A lone tryptophan marks one end of the binding site on this target, a HicB family antitoxin of a type II toxin-antitoxin system from a Dehalococcoidia bacterium. From there the site follows a long strand and spreads onto neighboring helices.

Target sequence: MSEAIEAVVHFKVTVRSVEHEGYWTTKALETGIVTAGPTRDEAEARNGEAHILLVRRVKRLGLVALAEFMDAHRIDYEIGDPALANRSAEQLPLAA

Starting binder, a 75-residue minibinder: NFEVEEVEQEVESEVESEAGGRRVRTVTYTRTFRLRNMSREEFAELIRFIRRRQRRLRRAERRFRRRHHHHFALQ

Predicted complex (target, then binder):
């Protein structure tokens, strides 16, 4: 298909960070991703980077696989886009 | 061969507490990704999947409500 479609995906991830002696650990509740770092900011930044890599890995399997992944992990997500609002056969929640 | 790019991360809520004498921070983020170069076919499959899932969830919710609703209500 020569037409390219663009969309925006919003999803929520909850990260719990715990202080130890001299380092921090994090855990994302929905995905189970765990990281560590010498500061809270670094540990949380590493957790964020891990989520980017995870999304990139899953999307290689396709958009439906990505949606299935988010459903399986009970990630609250919405797909938002002016194009969706203009072209949907039925209204999807636009609070994307 | 669509692309994924993170364009935004926003803190929705933040709670600090203690657990077992250790500081704990719990943050909920909304992470926003832009998907580019989707084919129309890929997008249509996603929309069909979402609609089918919504119908399944609504049926399950209706069964749950009937189970917890007193049922001899007329009107």
């Amino acid at each position: 298909m020569s037409e390219a479609i663009e969309a925006v995906v919003h999803f929520k991830v909850t990260v719990r960070s715990v202080e130890h002696e001299g380092y921090w650990t994090t855990k994302a509740l929905e995905t189970g991703i765990v990281t560590a770092g010498p500061t809270r900011d670094e540990a949380e930044a590493r957790n964020g980077e891990a989520h980017i890599l995870l999304v990139r890995r899953v999307k290689r399997l396709g958009l439906v696989a990505l949606a299935e992944f988010m459903d399986a992990h009970r990630i609250d997500y919405e797909i938002g886009d002016p194009a969706l609002a203009n072209r949907s056969a039925e209204q999807l929640p636009l609070a994307a | 061969n669509f692309e994924v790019e993170e364009v935004e991360q926003e803190v929705e809520s933040e709670v600090e507490s203690e657990a077992g004498g250790r500081r704990v921070r719990t943050v909920t983020y909304t992470r926003t990704f832009r998907l580019r170069n989707m084919s129309r076919e890929e997008f249509a499959e996603l929309i069909r999947f979402i609609r089918r899932r919504q119908r399944r969830l609504r049926r399950a919710e209706r069964r749950f409500r009937r189970r917890h609703h007193h049922h001899f209500a007329l009107q």

All structures and binding effects here come from computation, and none should be taken as an experimental result.

The binder's second strand pairs with the target's backbone from Ala7 to Glu19, while its helix lies against the target around Leu63 to Asp71. Each design mutates the current lead, initially the starting binder, and is compared with it. Mutations always refer to binder positions.

Problem: What does Glu16Asp + Glu45Lys, in the first strand and the helix, do?

Solution: Predicted binding is unchanged. The shorter aspartate loses the salt bridge to target Arg40, while position 45 only grazes target Val64 with either charge. Neither mutation is kept.

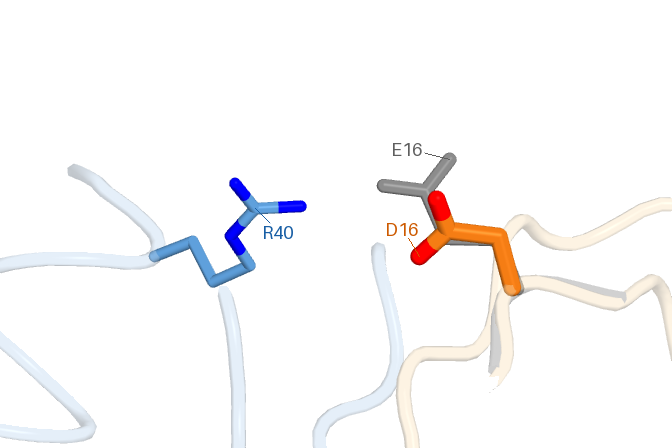
Glu16Asp beside target Arg40, with the old side chain gray, the new one orange and target residues blue. These views use one predicted model apiece and draw its polar contacts as dashes; the text counts only contacts that most of the models share.

Problem: How does Val24Gly, in the second strand, fare?

Solution: Predicted affinity stays about level. Glycine gives up valine's packing against target Arg16, but binder Arg25 gains a backbone hydrogen bond to target Ser17. This stretch may depend more on strand pairing than on the valine, which nonetheless stays.

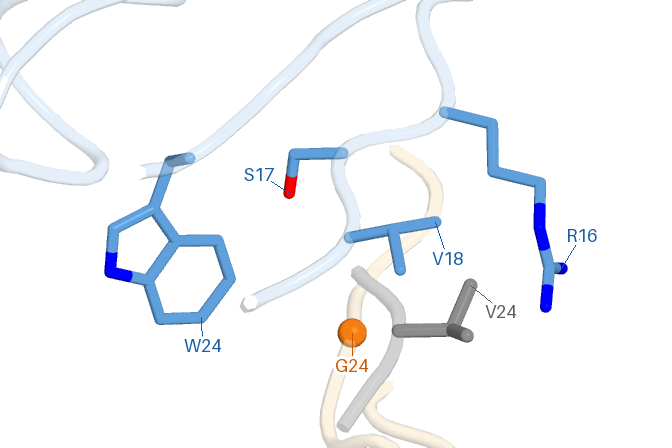
Val24Gly with target Arg16, Ser17, Val18 and Trp24.

Problem: What follows from Phe49Tyr in the helix?

Solution: Predicted affinity is higher. The ring still rests on target Val64, Ala67 and Glu68, and now also reaches target Asp71, with which it forms a hydrogen bond. Tyrosine plausibly suits this partly greasy, partly acidic surface by adding a hydroxyl without sacrificing packing. This design becomes the current lead.

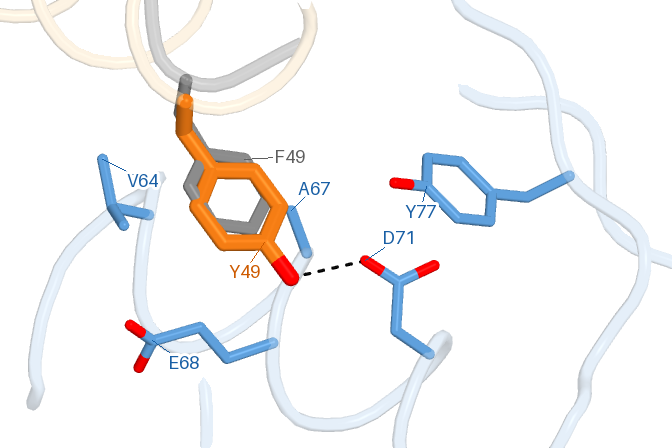
Phe49Tyr with target Val64, Ala67, Glu68 and Asp71.

Problem: Does Arg36Lys + Leu46Ile, in the loop and helix, make a difference?

Solution: Predicted binding is about the same. Lysine lies against target Glu6 as arginine did. Isoleucine keeps leucine's contacts with target Leu63 and Ile79 and adds Val64, while binder Tyr49 stops packing on target Asp71. These conservative swaps are not retained.

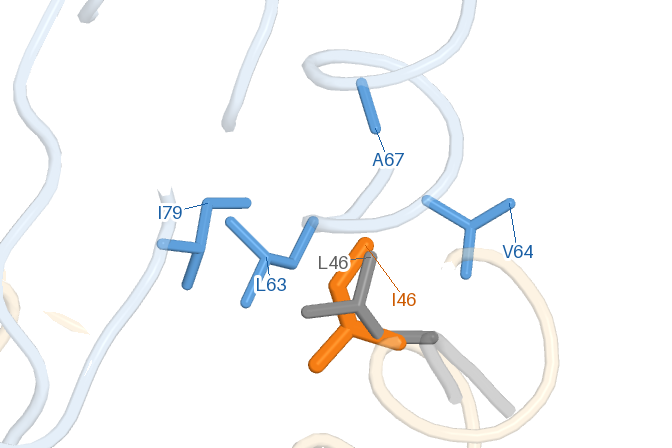
Leu46Ile with target Leu63, Val64, Ala67 and Ile79.

Problem: What is the effect of Met38Ile, in the loop before the helix?

Solution: The mutation is predicted to strengthen binding. Isoleucine preserves the backbone pairing with target Ile5 and the packing on Ile5 and Leu63, though it leaves Glu6 and Ala7. Binder Glu42 now rests on target Leu63 and hydrogen-bonds to its backbone. A stiffer, branched side chain may help settle this junction. Ile38 joins the current lead.

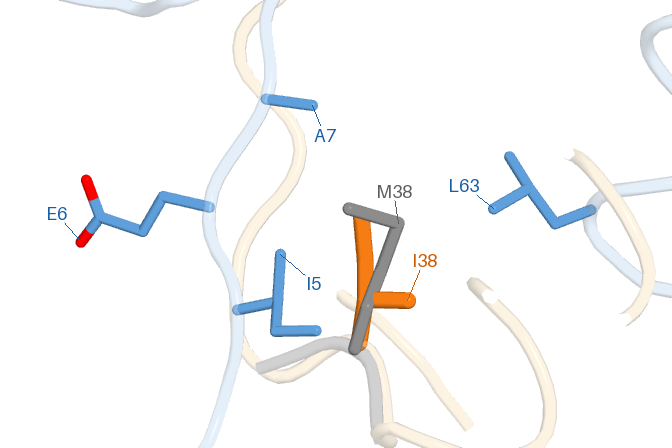
Met38Ile with target Ile5, Glu6, Ala7 and Leu63.

Problem: How does the helix respond to Arg53Asn?

Solution: Predicted binding is essentially unchanged. Arginine forms a salt bridge with target Asp71 and a hydrogen bond with Tyr77, whereas asparagine scarcely reaches Asp71. Those bonds appear dispensable, perhaps because water competes for them. The current lead keeps Arg53.

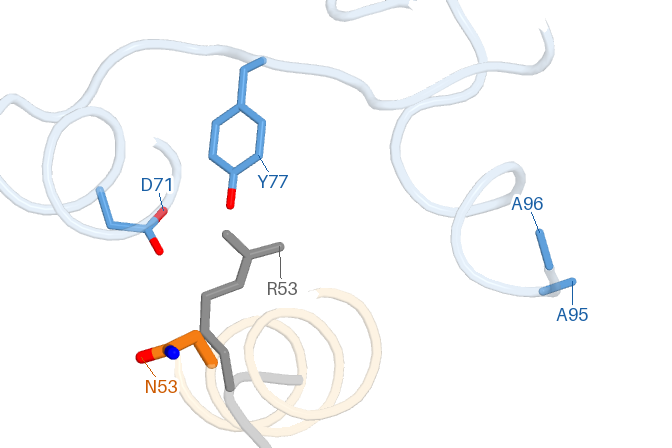
Arg53Asn near target Asp71 and Tyr77.

Problem: What happens with Tyr29Trp in the second strand?

Solution: Predicted affinity is lower. Backbone pairing with target Val13 and packing on Val15 survive, but tyrosine's hydrogen bond to target Glu44 is lost. The missing hydroxyl or a poorer fit of the larger ring could be responsible. Tyr29 stays.

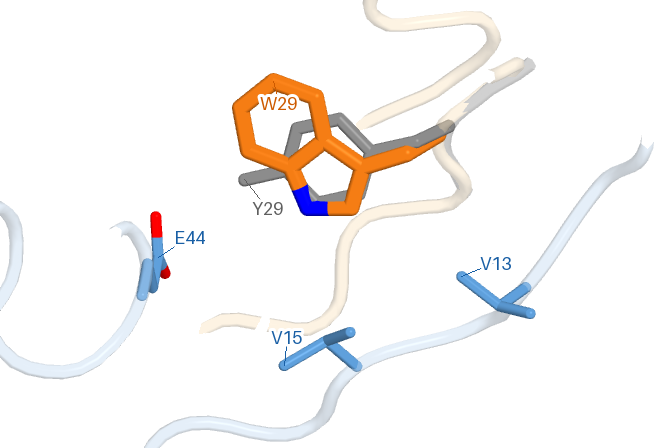
Tyr29Trp with target Val13, Val15 and Glu44.

Problem: What does Phe33Tyr, further along that strand, do?

Solution: Predicted affinity hardly moves. Both residues pair with the backbone of target Val9 and pack against Phe11, Ile52 and Val55. The ring seems to serve this hydrophobic patch equally well either way, and the hydroxyl gains no partner. Phe33 remains.

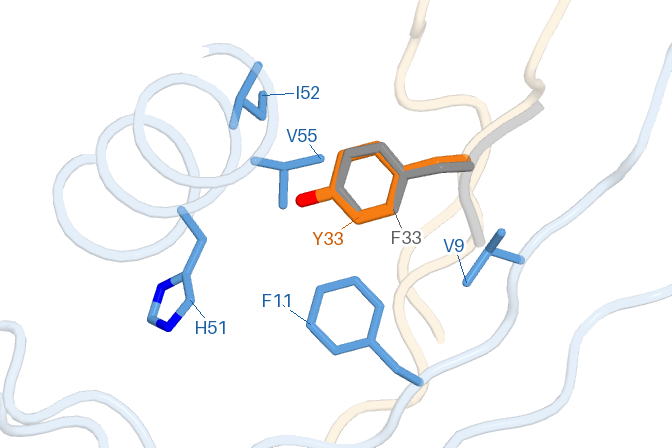
Phe33Tyr with target Val9, Phe11, Ile52 and Val55.

Problem: How does Arg53Phe, in the helix, compare?

Solution: Predicted binding is greatly reduced. Phenylalanine presses on target Asp71 without arginine's salt bridge or its hydrogen bond to Tyr77. Asparagine also lost those bonds at no apparent cost, so the likelier problem is a bulky nonpolar ring against a carboxylate that favors water or polar partners. The mutation is dropped.

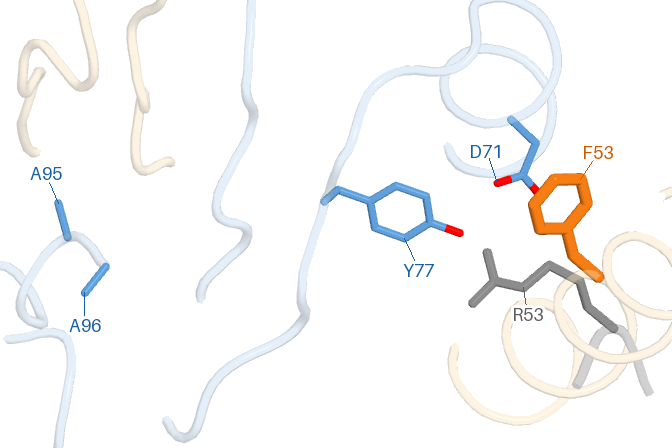
Arg53Phe near target Asp71 and Tyr77.

Problem: What comes of Leu46Gln + Tyr49Gln, both in the helix?

Solution: Predicted binding is roughly unchanged. Gln46 leaves target Ile79 but still packs on Leu63 and hydrogen-bonds to the backbone of Leu63 and Val64. Gln49 retains only the packing on target Val64, and binder Glu42 loses its hold on target Leu63. New polar bonds may offset the losses, though the mutations' effects cannot be separated. Neither is kept.

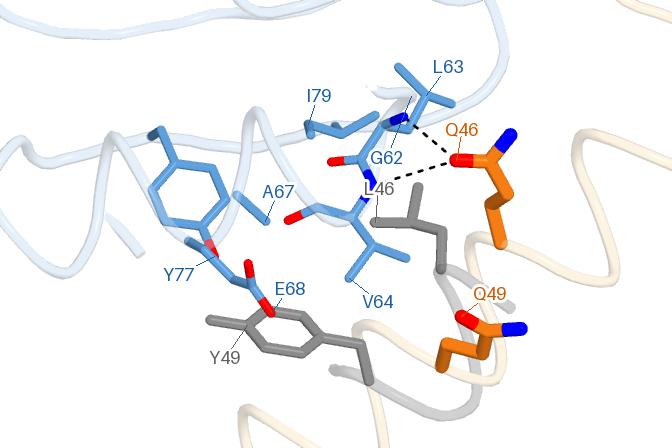
Leu46Gln + Tyr49Gln with target Leu63, Val64, Ala67, Glu68 and Ile79.

Problem: Does Glu12Val, in the first strand, matter?

Solution: Predicted affinity is much the same. Glutamate lies against target Lys12, which valine barely reaches. Despite their opposite charges, the original pair forms no salt bridge and probably contributes little. Glu12 stays.

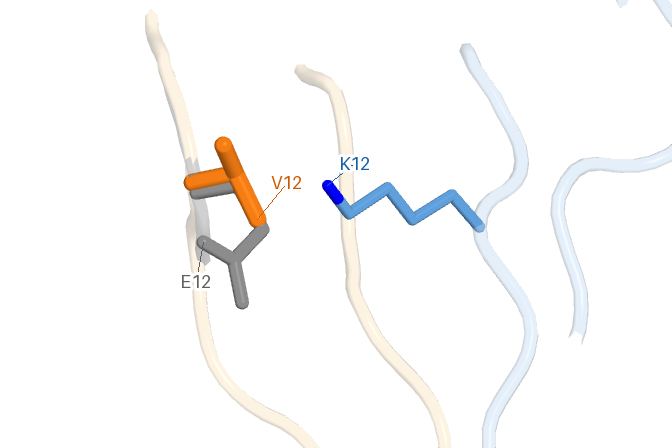
Glu12Val beside target Lys12.

Problem: What results from Phe2Val + Glu8Gln, near the binder's amino terminus?

Solution: Predicted binding is improved. Phe2 contacts target Lys59, Gly62 and Leu63, whereas Val2 just brushes Arg56. Binder Glu3 gains a salt bridge to target Lys59, and binder Val4 gains packing on target Val55 and a backbone hydrogen bond to Arg56. Position 8 goes from marginal contact to none that persists. The terminus seems to settle differently, but neither mutation can be credited alone. Binder Tyr29 also loses its bond to target Glu44, suggesting that bond is not essential. Both mutations enter the current lead.

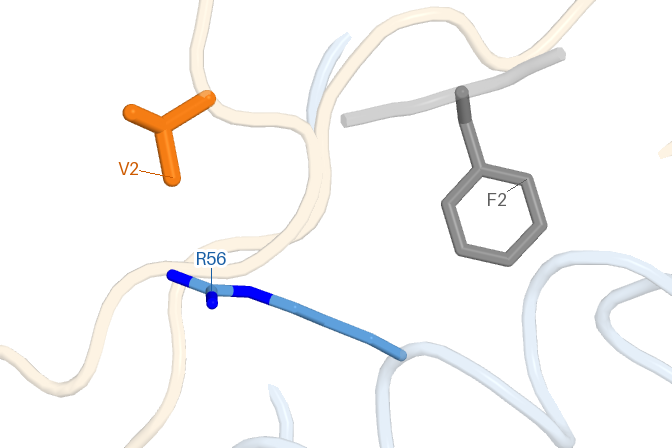
Phe2Val near target Arg56, with the old binder laid onto the new pose.

Problem: What does His71Phe, in the binder's tail, do?

Solution: Predicted binding is unchanged. Neither side chain makes lasting contact with the target, so the added hydrophobic surface has no partner there. The current lead stands.

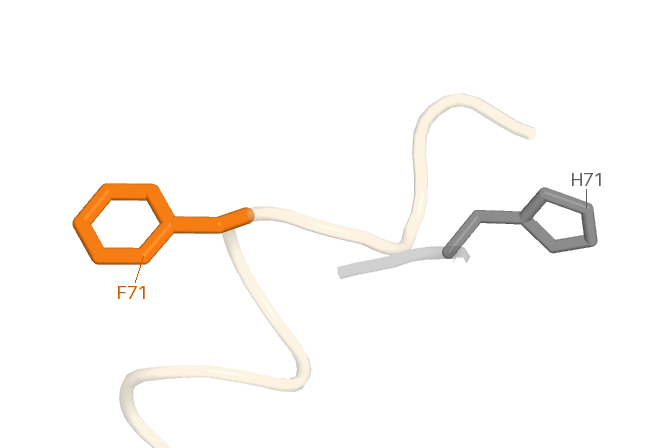
His71Phe, with the old binder laid onto the new pose and no target residue close enough to draw.

Problem: What about Arg63Phe, late in the helix?

Solution: Predicted affinity stays about the same. This position is away from the interface before and after the swap. Binder Glu12 slips off target Lys12, again without evident cost. The mutation is not kept.

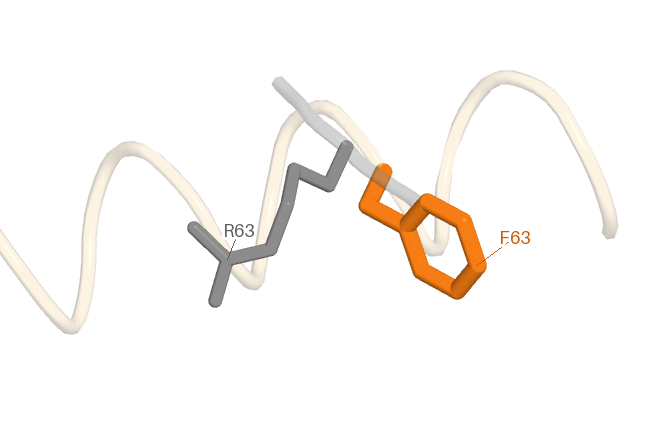
Arg63Phe, with no target residue near enough to be shown.

Problem: How does the charge reversal Arg36Glu, in the loop, fare?

Solution: Predicted binding is largely unchanged. A salt bridge with target Glu6 becomes a close meeting of like charges, while packing on Glu6 and the backbone hydrogen bond to target Lys59 persist. The contacts do not explain why the repulsion is tolerated. Arg36 is retained.

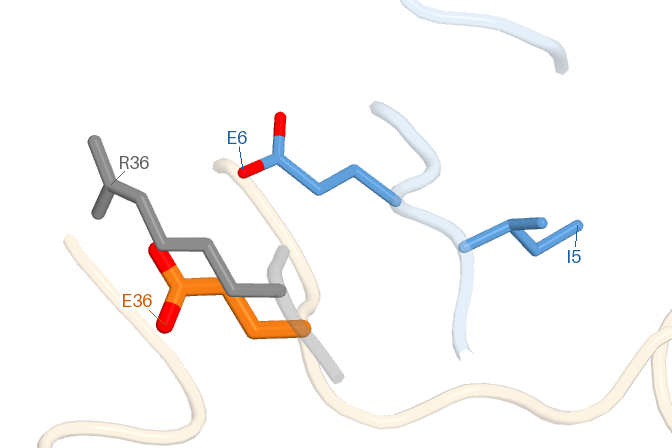
Arg36Glu with target Ile5 and Glu6.

Problem: What does Glu16Asp do on its own?

Solution: Predicted affinity is again about level. Aspartate falls short of a salt bridge with target Arg40. With no accompanying mutation to compensate, that bridge looks nonessential. Glu16 stays.

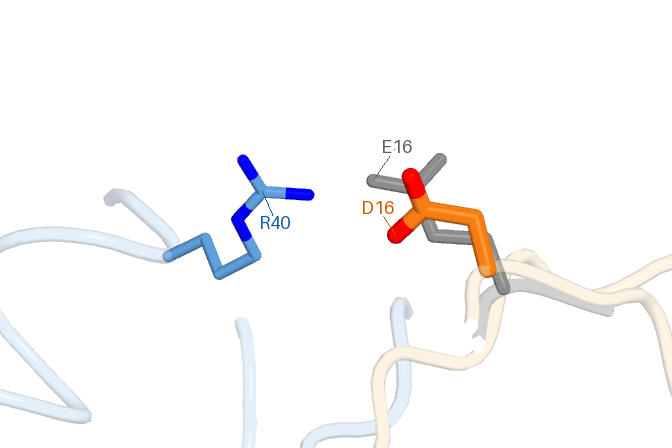
Glu16Asp beside target Arg40.

Problem: What is the effect of Val4Phe + Glu42Gln, in the first strand and the helix?

Solution: The pair is predicted to weaken binding. Phe4 adds target Ile52 to its packing on Val55, Arg56 and Lys59, but loses the backbone hydrogen bond to Arg56. Binder Glu3 also loses its salt bridge to target Lys59. Gln42 gives up glutamate's packing and hydrogen bond at target Leu63. Either disruption could account for the decline, and both mutations are dropped.

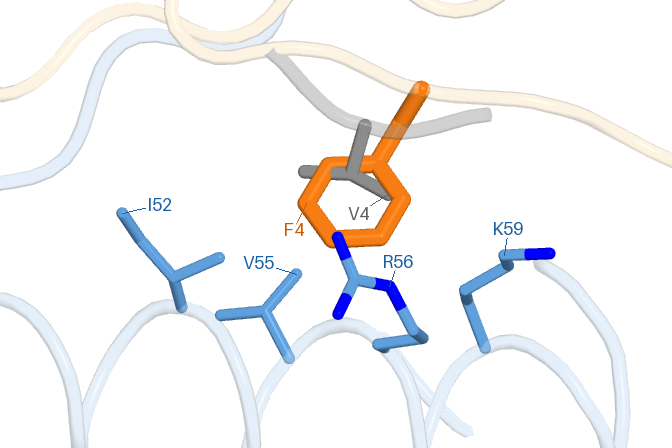
Val4Phe with target Ile52, Val55, Arg56 and Lys59.

Problem: How does Arg53Asn behave in the current lead?

Solution: Predicted binding is once more unchanged. Asparagine forfeits the salt bridge to target Asp71 and the hydrogen bond and packing with Tyr77. This supports the inference that position 53 needs compatibility with a polar surface more than any particular bond. Arg53 remains.

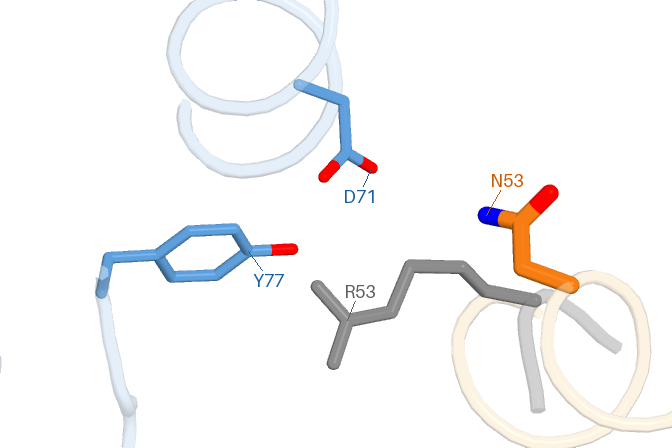
Arg53Asn near target Asp71 and Tyr77.

Problem: What follows from Arg34Phe + Phe43Asn, in the second strand and the helix?

Solution: Predicted affinity is lower. Phe34 trades arginine's salt bridge with target Glu6 for packing on Val8. Asn43 still touches target Ile5, but offers a small polar group to a hydrophobic partner. Binder Glu3 also loses its bridge to target Lys59. The blame cannot be assigned to one mutation, and neither is kept.

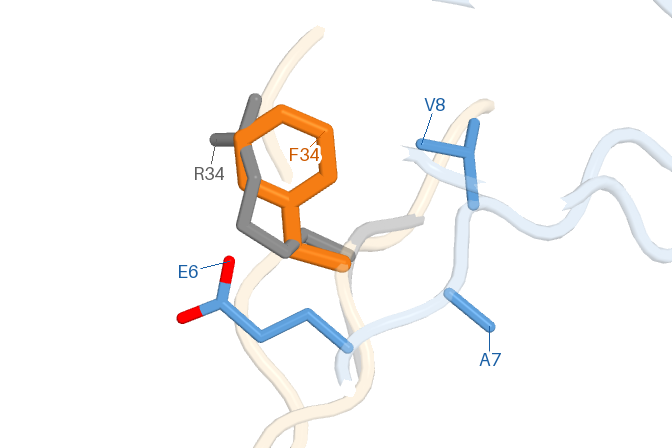
Arg34Phe with target Glu6, Ala7 and Val8.

The best design overall carries Phe2Val + Glu8Gln + Met38Ile + Phe49Tyr. Its predicted affinity is far higher than the starting binder's, and its interface is modelled with confidence.

Final sequence: NVEVEEVQQEVESEVESEAGGRRVRTVTYTRTFRLRNISREEFAELIRYIRRRQRRLRRAERRFRRRHHHHFALQ

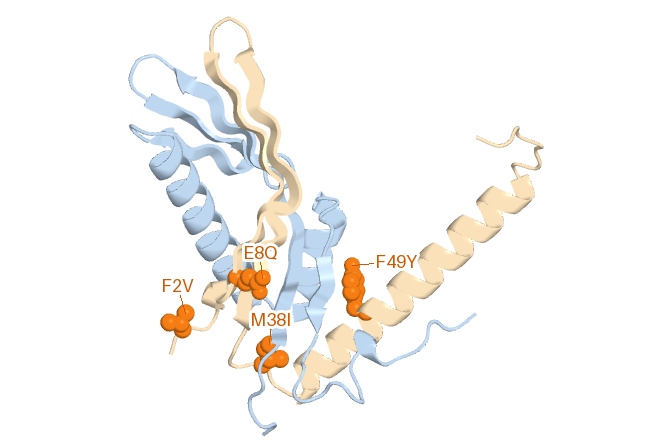
The final complex, with the target pale blue, the binder pale orange and side chains that differ from the start as orange spheres.

The predictions favor a binder that pairs its backbone along the target's strand, here through binder positions 23 to 35, and covers the hydrophobic patches beside it. Binder position 33 accepts phenylalanine or tyrosine against target Phe11, Ile52 and Val55. Position 29 prefers tyrosine to tryptophan over target Val15, and position 38 prefers isoleucine to methionine between target Ile5 and Leu63.

On the binder's helix, tyrosine is favored over phenylalanine at 49, where it can reach target Asp71, although glutamines at both 46 and 49 are tolerated. Position 53 suits a polar residue, long or short. Near the amino terminus, the favored combination is Val2 with Gln8, alongside the original Val4.

The salt bridges from binder positions 16, 36 and 53 each appear expendable, and hydrophobic swaps away from the interface bring no predicted gain. The predictions argue against Val4Phe + Glu42Gln and Arg34Phe + Phe43Asn as pairs, against tryptophan at binder position 29, and most strongly against phenylalanine at binder position 53, facing target Asp71.